# Mutations in a minibinder against a CHAD domain-containing protein

The target was a CHAD domain-containing protein from Flavobacteriales, possibly one domain of it. Its site was a helical surface rich in arginine and lysine, faced by helices 1 and 2 of a 91-residue minibinder.

Target sequence: MKIESIVTIKKELQHLPMEDLLALCLRLGKFKKENKALLTYLLFESHDEDGYIASVKSTLDELFEGMNTDSYFYMKKTIRKILRQIRVYSRYSNKKTTEVELLLYFCERLNQLKPSIHRNRTLSNLYERQIISIKKKISVLHEDLQYDYNLQLQDLRQ

Starting binder: GPDDEAFEAIIDDLLAEVAEAKQARKAAKENGNEEKFAEAQDEIFDLFAEIHEIQSQIEDPKLRKAFKRILGRKAKEKGLEEEMQAFIKSQ

Folding the sequences together gives this model.
């Protein structure tokens, strides 16, 4: 089966009546939970990006607070899950700054964990890779935003 | 962008985590622990997602191609090709 281009799909969608478009959107939402989550963002969150970011941070806080810290093995599993959530929530947004803010928050919370993630090679390397990635993501933002985010990043690099 | 030696170090580090997660997945299957199996599978995909993100951030096409080549070679050496292909298909 050939997968059509977005341009071709758009042409076909433009000919559909509203009720057929609604049915298509609902079927996409039912097909995968990620599609339903994207529809939720687009319909209910995209108009208040700061509120969206605050809501995501609250969700991340719950994951951090529920983390099993008895060993670095268990901590790593939760840290990876949190990082995946950040990537998923960032993909729903149109704003380039959302991922930067969530990753900066993630690194801030990582630094607060006990036992320290910096005593474990795998978690220390994960942290440093995020610092590098954040720097790259900041570099493509408008210059005014770069200055403020780079200050926050500098505090994370110790 | 980092040179080939830096790419190998990053890839070795992340693939070592994949190998660890693959062992955890195998143990979960042998014990019939569906929850731990799913957790290990998610971790394998999360690690390849991070590798893919690093690759995509390499602006120089020659360096990006070198990264991909090193990744493929190292994944083969470590017996992780099936896991990598499963991730690619899931994208």
């Amino acid at each position: 089966m050939k997968i059509e281009s977005i341009v071709t799909i758009k042409k076909e969608l433009q000919h559909l009546p509203m009720e057929d478009l609604l049915a298509l959107c609902l079927r996409l939402g039912k097909f995968k939970k990620e599609n339903k989550a994207l529809l939720t963002y687009l319909l209910f969150e995209s108009h208040d990006e700061d509120g969206y970011i605050a809501s995501v941070k609250s969700t991340l806080d719950e994951l951090f607070e529920g983390m099993n810290t008895d060993s670095y093995f268990y901590m790593k599993k939760t840290i990876r899950k949190i990082l995946r959530q950040i990537r998923v929530y960032s993909r729903y947004s149109n704003k380039k700054t959302t991922e930067v803010e969530l990753l900066l928050y993630f690194c801030e919370r990582l630094n607060q964990l006990k036992p320290s993630i910096h005593r474990n090679r795998t978690l220390s390397n994960l942290y440093e890779r995020q610092i590098i990635s954040i720097k790259k993501k900041i570099s493509v933002l408008h210059e005014d935003l770069q200055y403020d985010y780079n200050l926050q990043l500098q505090d994370l690099r110790q | 962008g980092p040179d080939d030696e830096a790419f190998e170090a990053i890839i070795d580090d992340l693939l070592a985590e994949v190998a660890e997660a693959k062992q955890a997945r195998k143990a979960a299957k042998e014990n019939g622990n569906e929850e731990k199996f799913a957790e290990a599978q998610d971790e394998i995909f999360d690690l390849f997602a991070e590798i893919h993100e690093i690759q995509s951030q390499i602006e120089d096409p020659k360096l990006r191609k070198a990264f991909k080549r090193i990744l493929g070679r190292k994944a083969k050496e470590k017996g992780l090709e099936e896991e990598m292909q499963a991730f690619i298909k899931s994208q």

All structures and changes in binding were computed by a model that scored predicted interfaces; none was measured. Each variant was compared with the parent sequence, the best design up to that point. Below, residues numbered 73 or higher are the target's, and the rest are the binder's.

## Helix 2 and the target's arginines

Q57->L replaced a glutamine late in helix 2 that hydrogen-bonded to target S133 and K136. The variant was far superior by the score and became the parent sequence. The binder shifted, with L57 resting against R129 and D46 against R80, while helix 1 lost its R129 contacts. Leucine probably suited the hydrocarbon stem of the arginine.

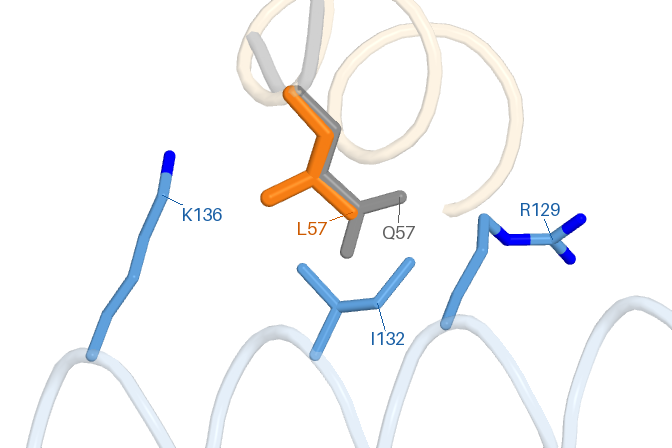
Q57->L near target R129, I132 and K136, with the old binder overlaid on the new pose (old side chain gray, new orange, target blue). Only one of the repeated predictions is pictured each time, with dashes for its possible hydrogen bonds; a bond that most other predictions lack is treated as absent in the text.

D46->W and E50->Y replaced two mid-helix acids that formed salt bridges, D46 with target R84 and E50 with R80 and R129. The score rated this variant far inferior. In a shifted pose, W46 lay against R84 and Y50 against L83, packing that apparently could not replace the charge pairs.

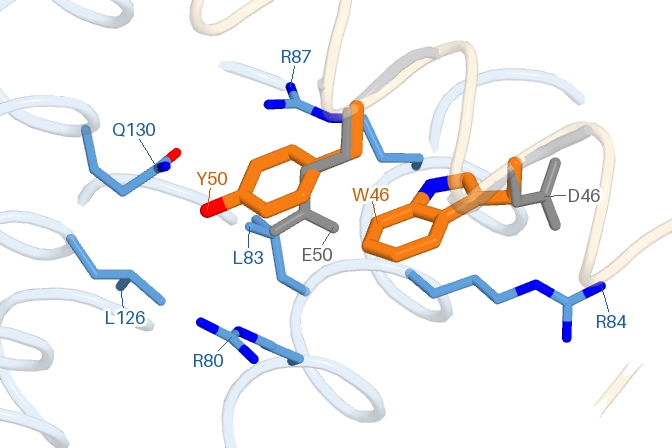
D46->W and E50->Y near target R80, L83 and R84, with the old binder overlaid on the new pose.

D46->S shortened the partner of target R84, and I54->W enlarged a residue touching R129. The pair proved far inferior. The binder moved, S46 hydrogen-bonded to R87, and W54 met I132, S133 and K136. Either the lost charge or the added bulk may have been responsible.

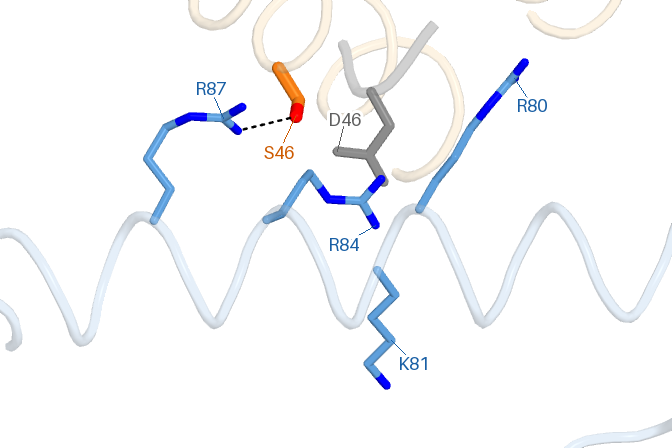
D46->S near target R80, R84 and R87.

E43->D shortened an acid paired with target K77, while L47->I reshaped a side chain lying against R80. This variant was superior by the score, and both mutations were retained. Both positions kept their partners, and E17 gained packing against K76. A closer fit was possible, but the contacts gave no clear explanation.

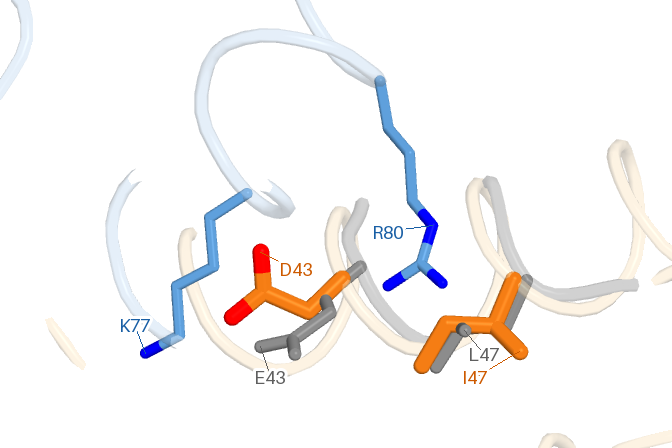
E43->D and L47->I beside target K77 and R80.

E50->W and L57->W put tryptophans in place of the acid bridging target R80 and R129 and the leucine touching R129 and K136. The result was far inferior. The binder adopted a different pose, with both rings against I132, suggesting that the original arrangement could not tolerate the bulk, the lost charge, or both.

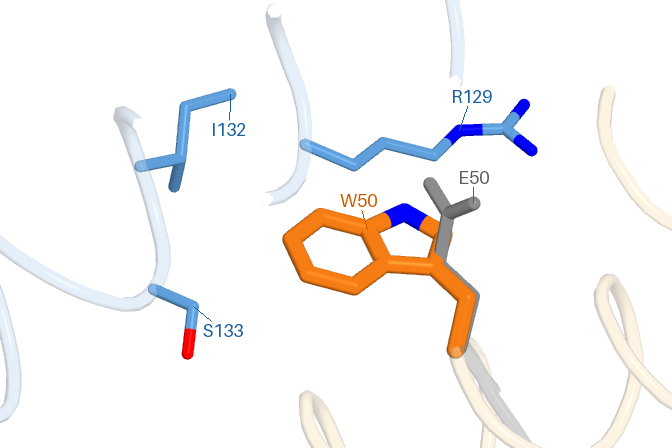
E50->W near target R129, I132 and S133, with the old binder overlaid on the new pose.

## Both helices around target R80

E17->M removed a helix 1 acid paired with target K76 and R80, and I47->R replaced the isoleucine against R80. By the score, the variant was far inferior. No reliable pose emerged. Removing a negative charge and adding a positive one plausibly disfavored this basic patch.

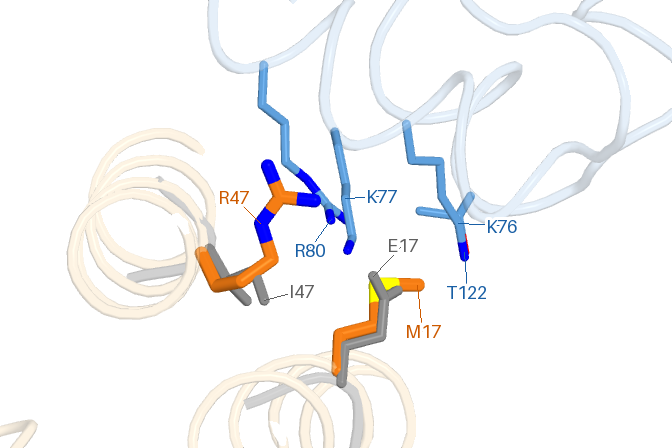
E17->M and I47->R near target K76 and R80, with the variant overlaid on the earlier design's pose.

D46->Y and E50->L replaced the helix 2 acids paired with target R84, R80 and R129. This combination was far inferior. The pose shifted: Y46 reached R87 and Q130, L50 touched R129, and E17 lost K76. The missing salt bridges were a likely cause.

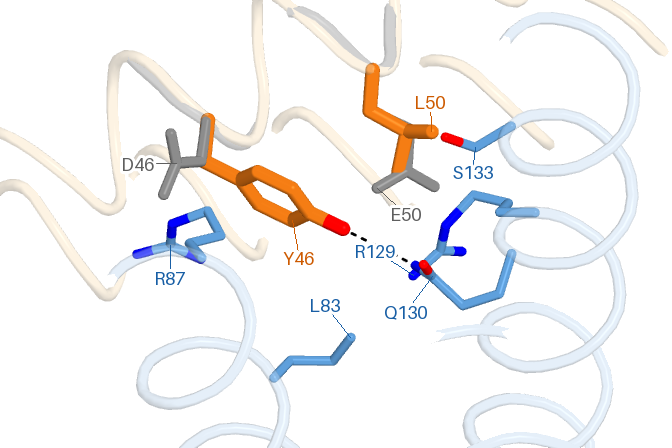
D46->Y and E50->L near target R87, R129 and Q130, with the old binder overlaid on the new pose.

E17->M, I47->L and E50->D altered three neighbors of target R80, two of them its salt-bridge partners. The variant scored as far inferior, and the model could not place it with confidence. Leucine had served at position 47 earlier, so suspicion fell on the lost charge at 17 or the shorter reach at 50.

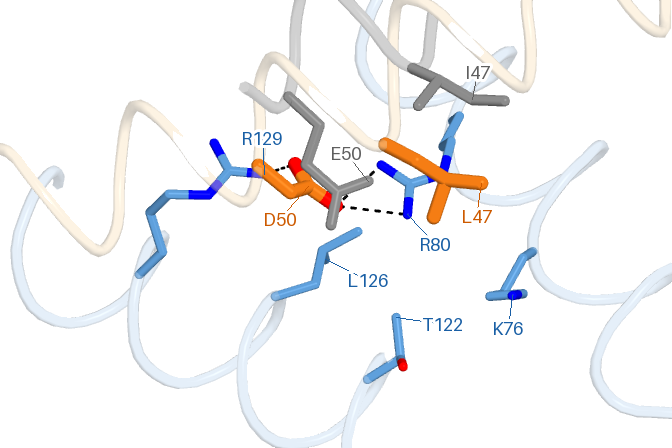
I47->L and E50->D near target R80, L126 and R129.

## From target R121 to S133

A9->Q and I10->Q changed helix 1 residues with no stable target contact, while E53->Q neutralized an acid that paired with R87 and R129 and hydrogen-bonded to Q130. The variant was superior and became the parent sequence. Q9 lay against R121, Q10 touched N125 and hydrogen-bonded to R129, and Q53 kept the bond to Q130. E50 also gained L126, and L57 gained I132 and S133. The broader interface may have outweighed the lost salt bridges, although no mutation was tested alone.

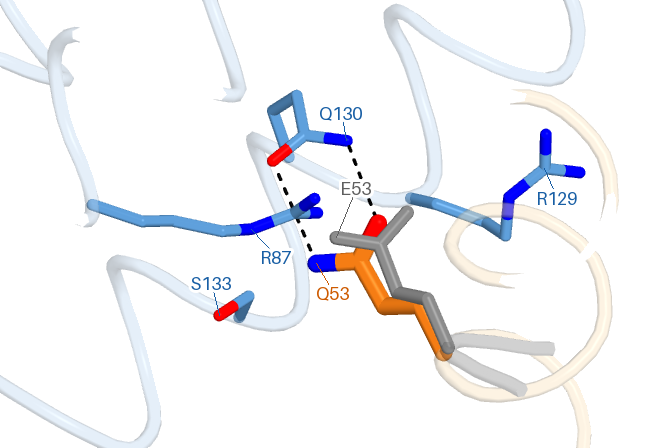
E53->Q near target R87, R129 and Q130.

D46->W removed the acid paired with target R84, and L57->Q restored glutamine where leucine touched R129, I132 and S133. The score found this inferior. W46 touched only R84, while Q57 stayed against R129 and I132 and hydrogen-bonded to the R129 backbone. That bond seemingly did not compensate for losing a salt bridge and a nonpolar side chain.

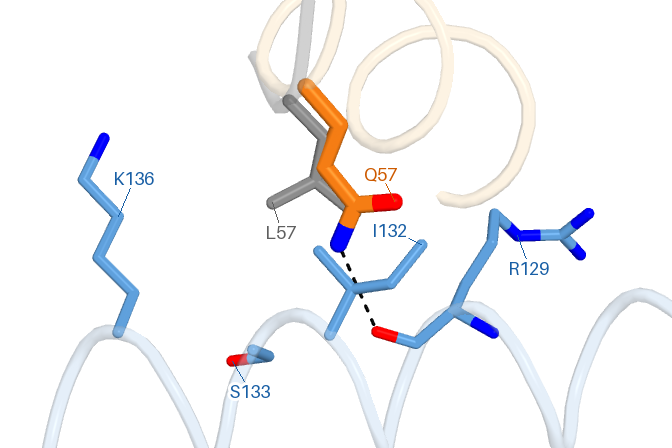
L57->Q near target R129, I132 and S133.

## Helix 1 and the neighboring acids of helix 2

E20->F replaced a helix 1 glutamate that only grazed target F73. The variant was comparable to the parent sequence and was not retained. F20 packed against F73, but this aromatic contact was perhaps too peripheral to matter.

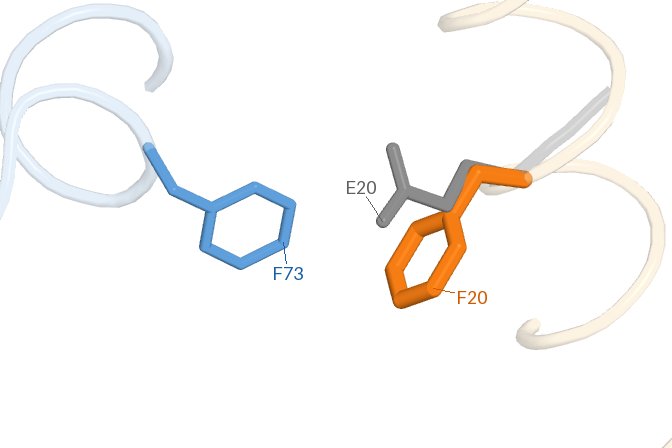
E20->F beside target F73.

E17->Q and D46->S neutralized the acids paired with target K76 and R80, and with R84, respectively. Together they were inferior by the score. Q17 hydrogen-bonded to R80 and T122, and S46 touched R80. Neutral polar groups were probably weaker partners for these basic residues than carboxylates.

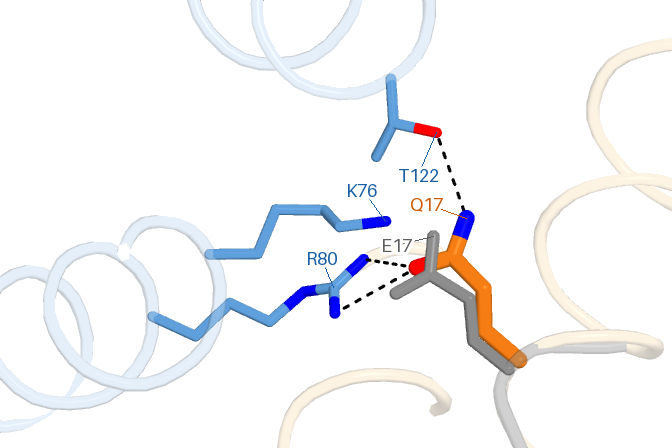
E17->Q near target K76, R80 and T122.

Q9->E added a charge to the residue lying against target R121. The score was essentially unchanged, and Q9 was kept. E9 formed a salt bridge with R121, which may have added little because D13 already paired with that arginine.

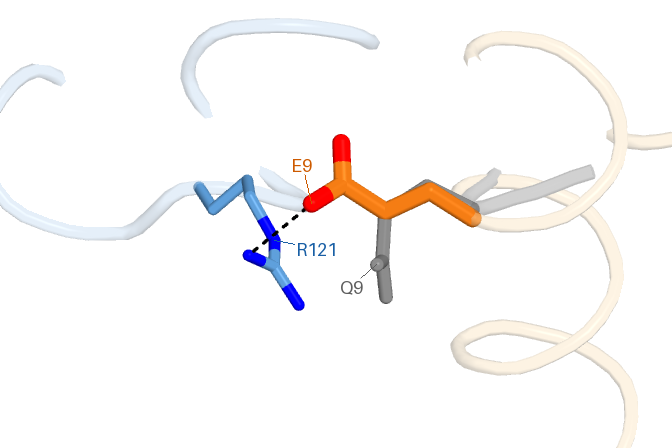
Q9->E beside target R121.

E17->D shortened the acid that packed against target K76 and paired with K76 and R80. This variant was on a par with the parent sequence, which stood. D17 lost the packing but kept both salt bridges, suggesting that charge mattered more than length here.

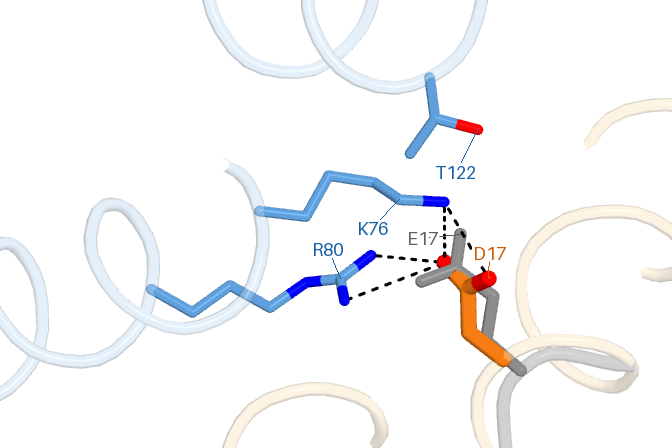
E17->D near target K76, R80 and T122.

E39->A removed a helix 2 acid that had no persistent target contact in the parent sequence. It made no appreciable difference and was not adopted. A39 likewise found no partner, consistent with a position outside the interface.

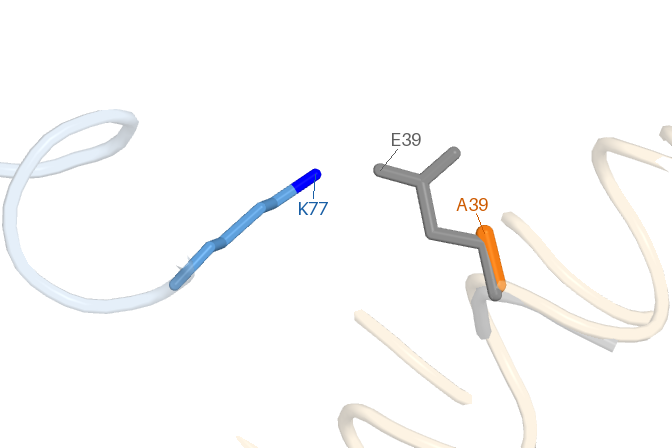
E39->A near target K77.

E17->D, D42->Q and I54->V changed the partner of target K76 and R80, a residue against R84, and one against R129, respectively. The score was about level, leaving the parent sequence in place. D17 kept its salt bridges, and Q42 and V54 kept their packing, which probably explained the tolerance.

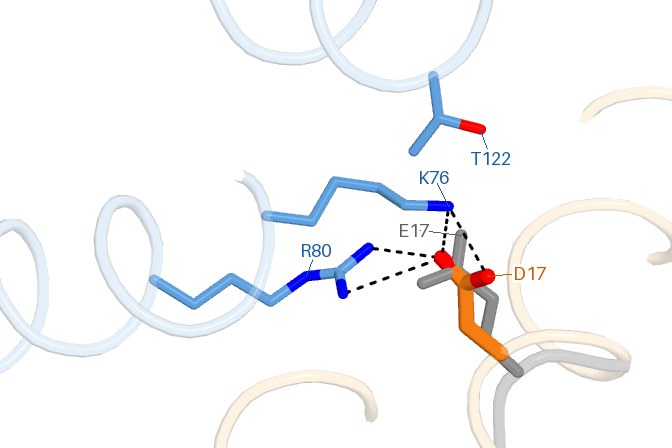
E17->D beside target K76 and R80.

## The interface as a whole

The best design carried A9->Q, I10->Q, E43->D, L47->I, E53->Q and Q57->L. It was far superior to the starting binder by the score, and its interface was predicted with confidence.

Final binder: GPDDEAFEQQIDDLLAEVAEAKQARKAAKENGNEEKFAEAQDDIFDIFAEIHQIQSLIEDPKLRKAFKRILGRKAKEKGLEEEMQAFIKSQ

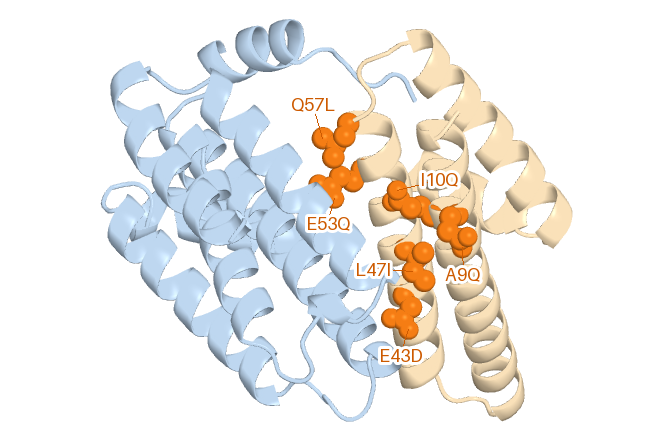
The final complex, with the target pale blue, the binder pale orange and side chains that differ from the start as orange spheres.

The predictions favored acids facing the target's basic center: glutamate or aspartate at binder position 17 for K76 and R80, D43 for K77, D46 for R84, and E50 for R80 and R129. Every variant that altered D46 or E50 or neutralized E17 was inferior, although each carried more than one mutation.

Beside these acids, the model favored moderately sized aliphatic residues against the arginine stems: isoleucine at 47, isoleucine or valine at 54, and leucine at 57, the only single mutation to improve predicted binding. Glutamines at 9, 10 and 53 were favored as a group, meeting target R121, N125, R129 and Q130. Positions 20 and 39 appeared tolerant.

The predictions argued against trading the central acids for neutral side chains, placing large aromatics at 46, 50, 54 or 57, or adding a positive charge beside target R80.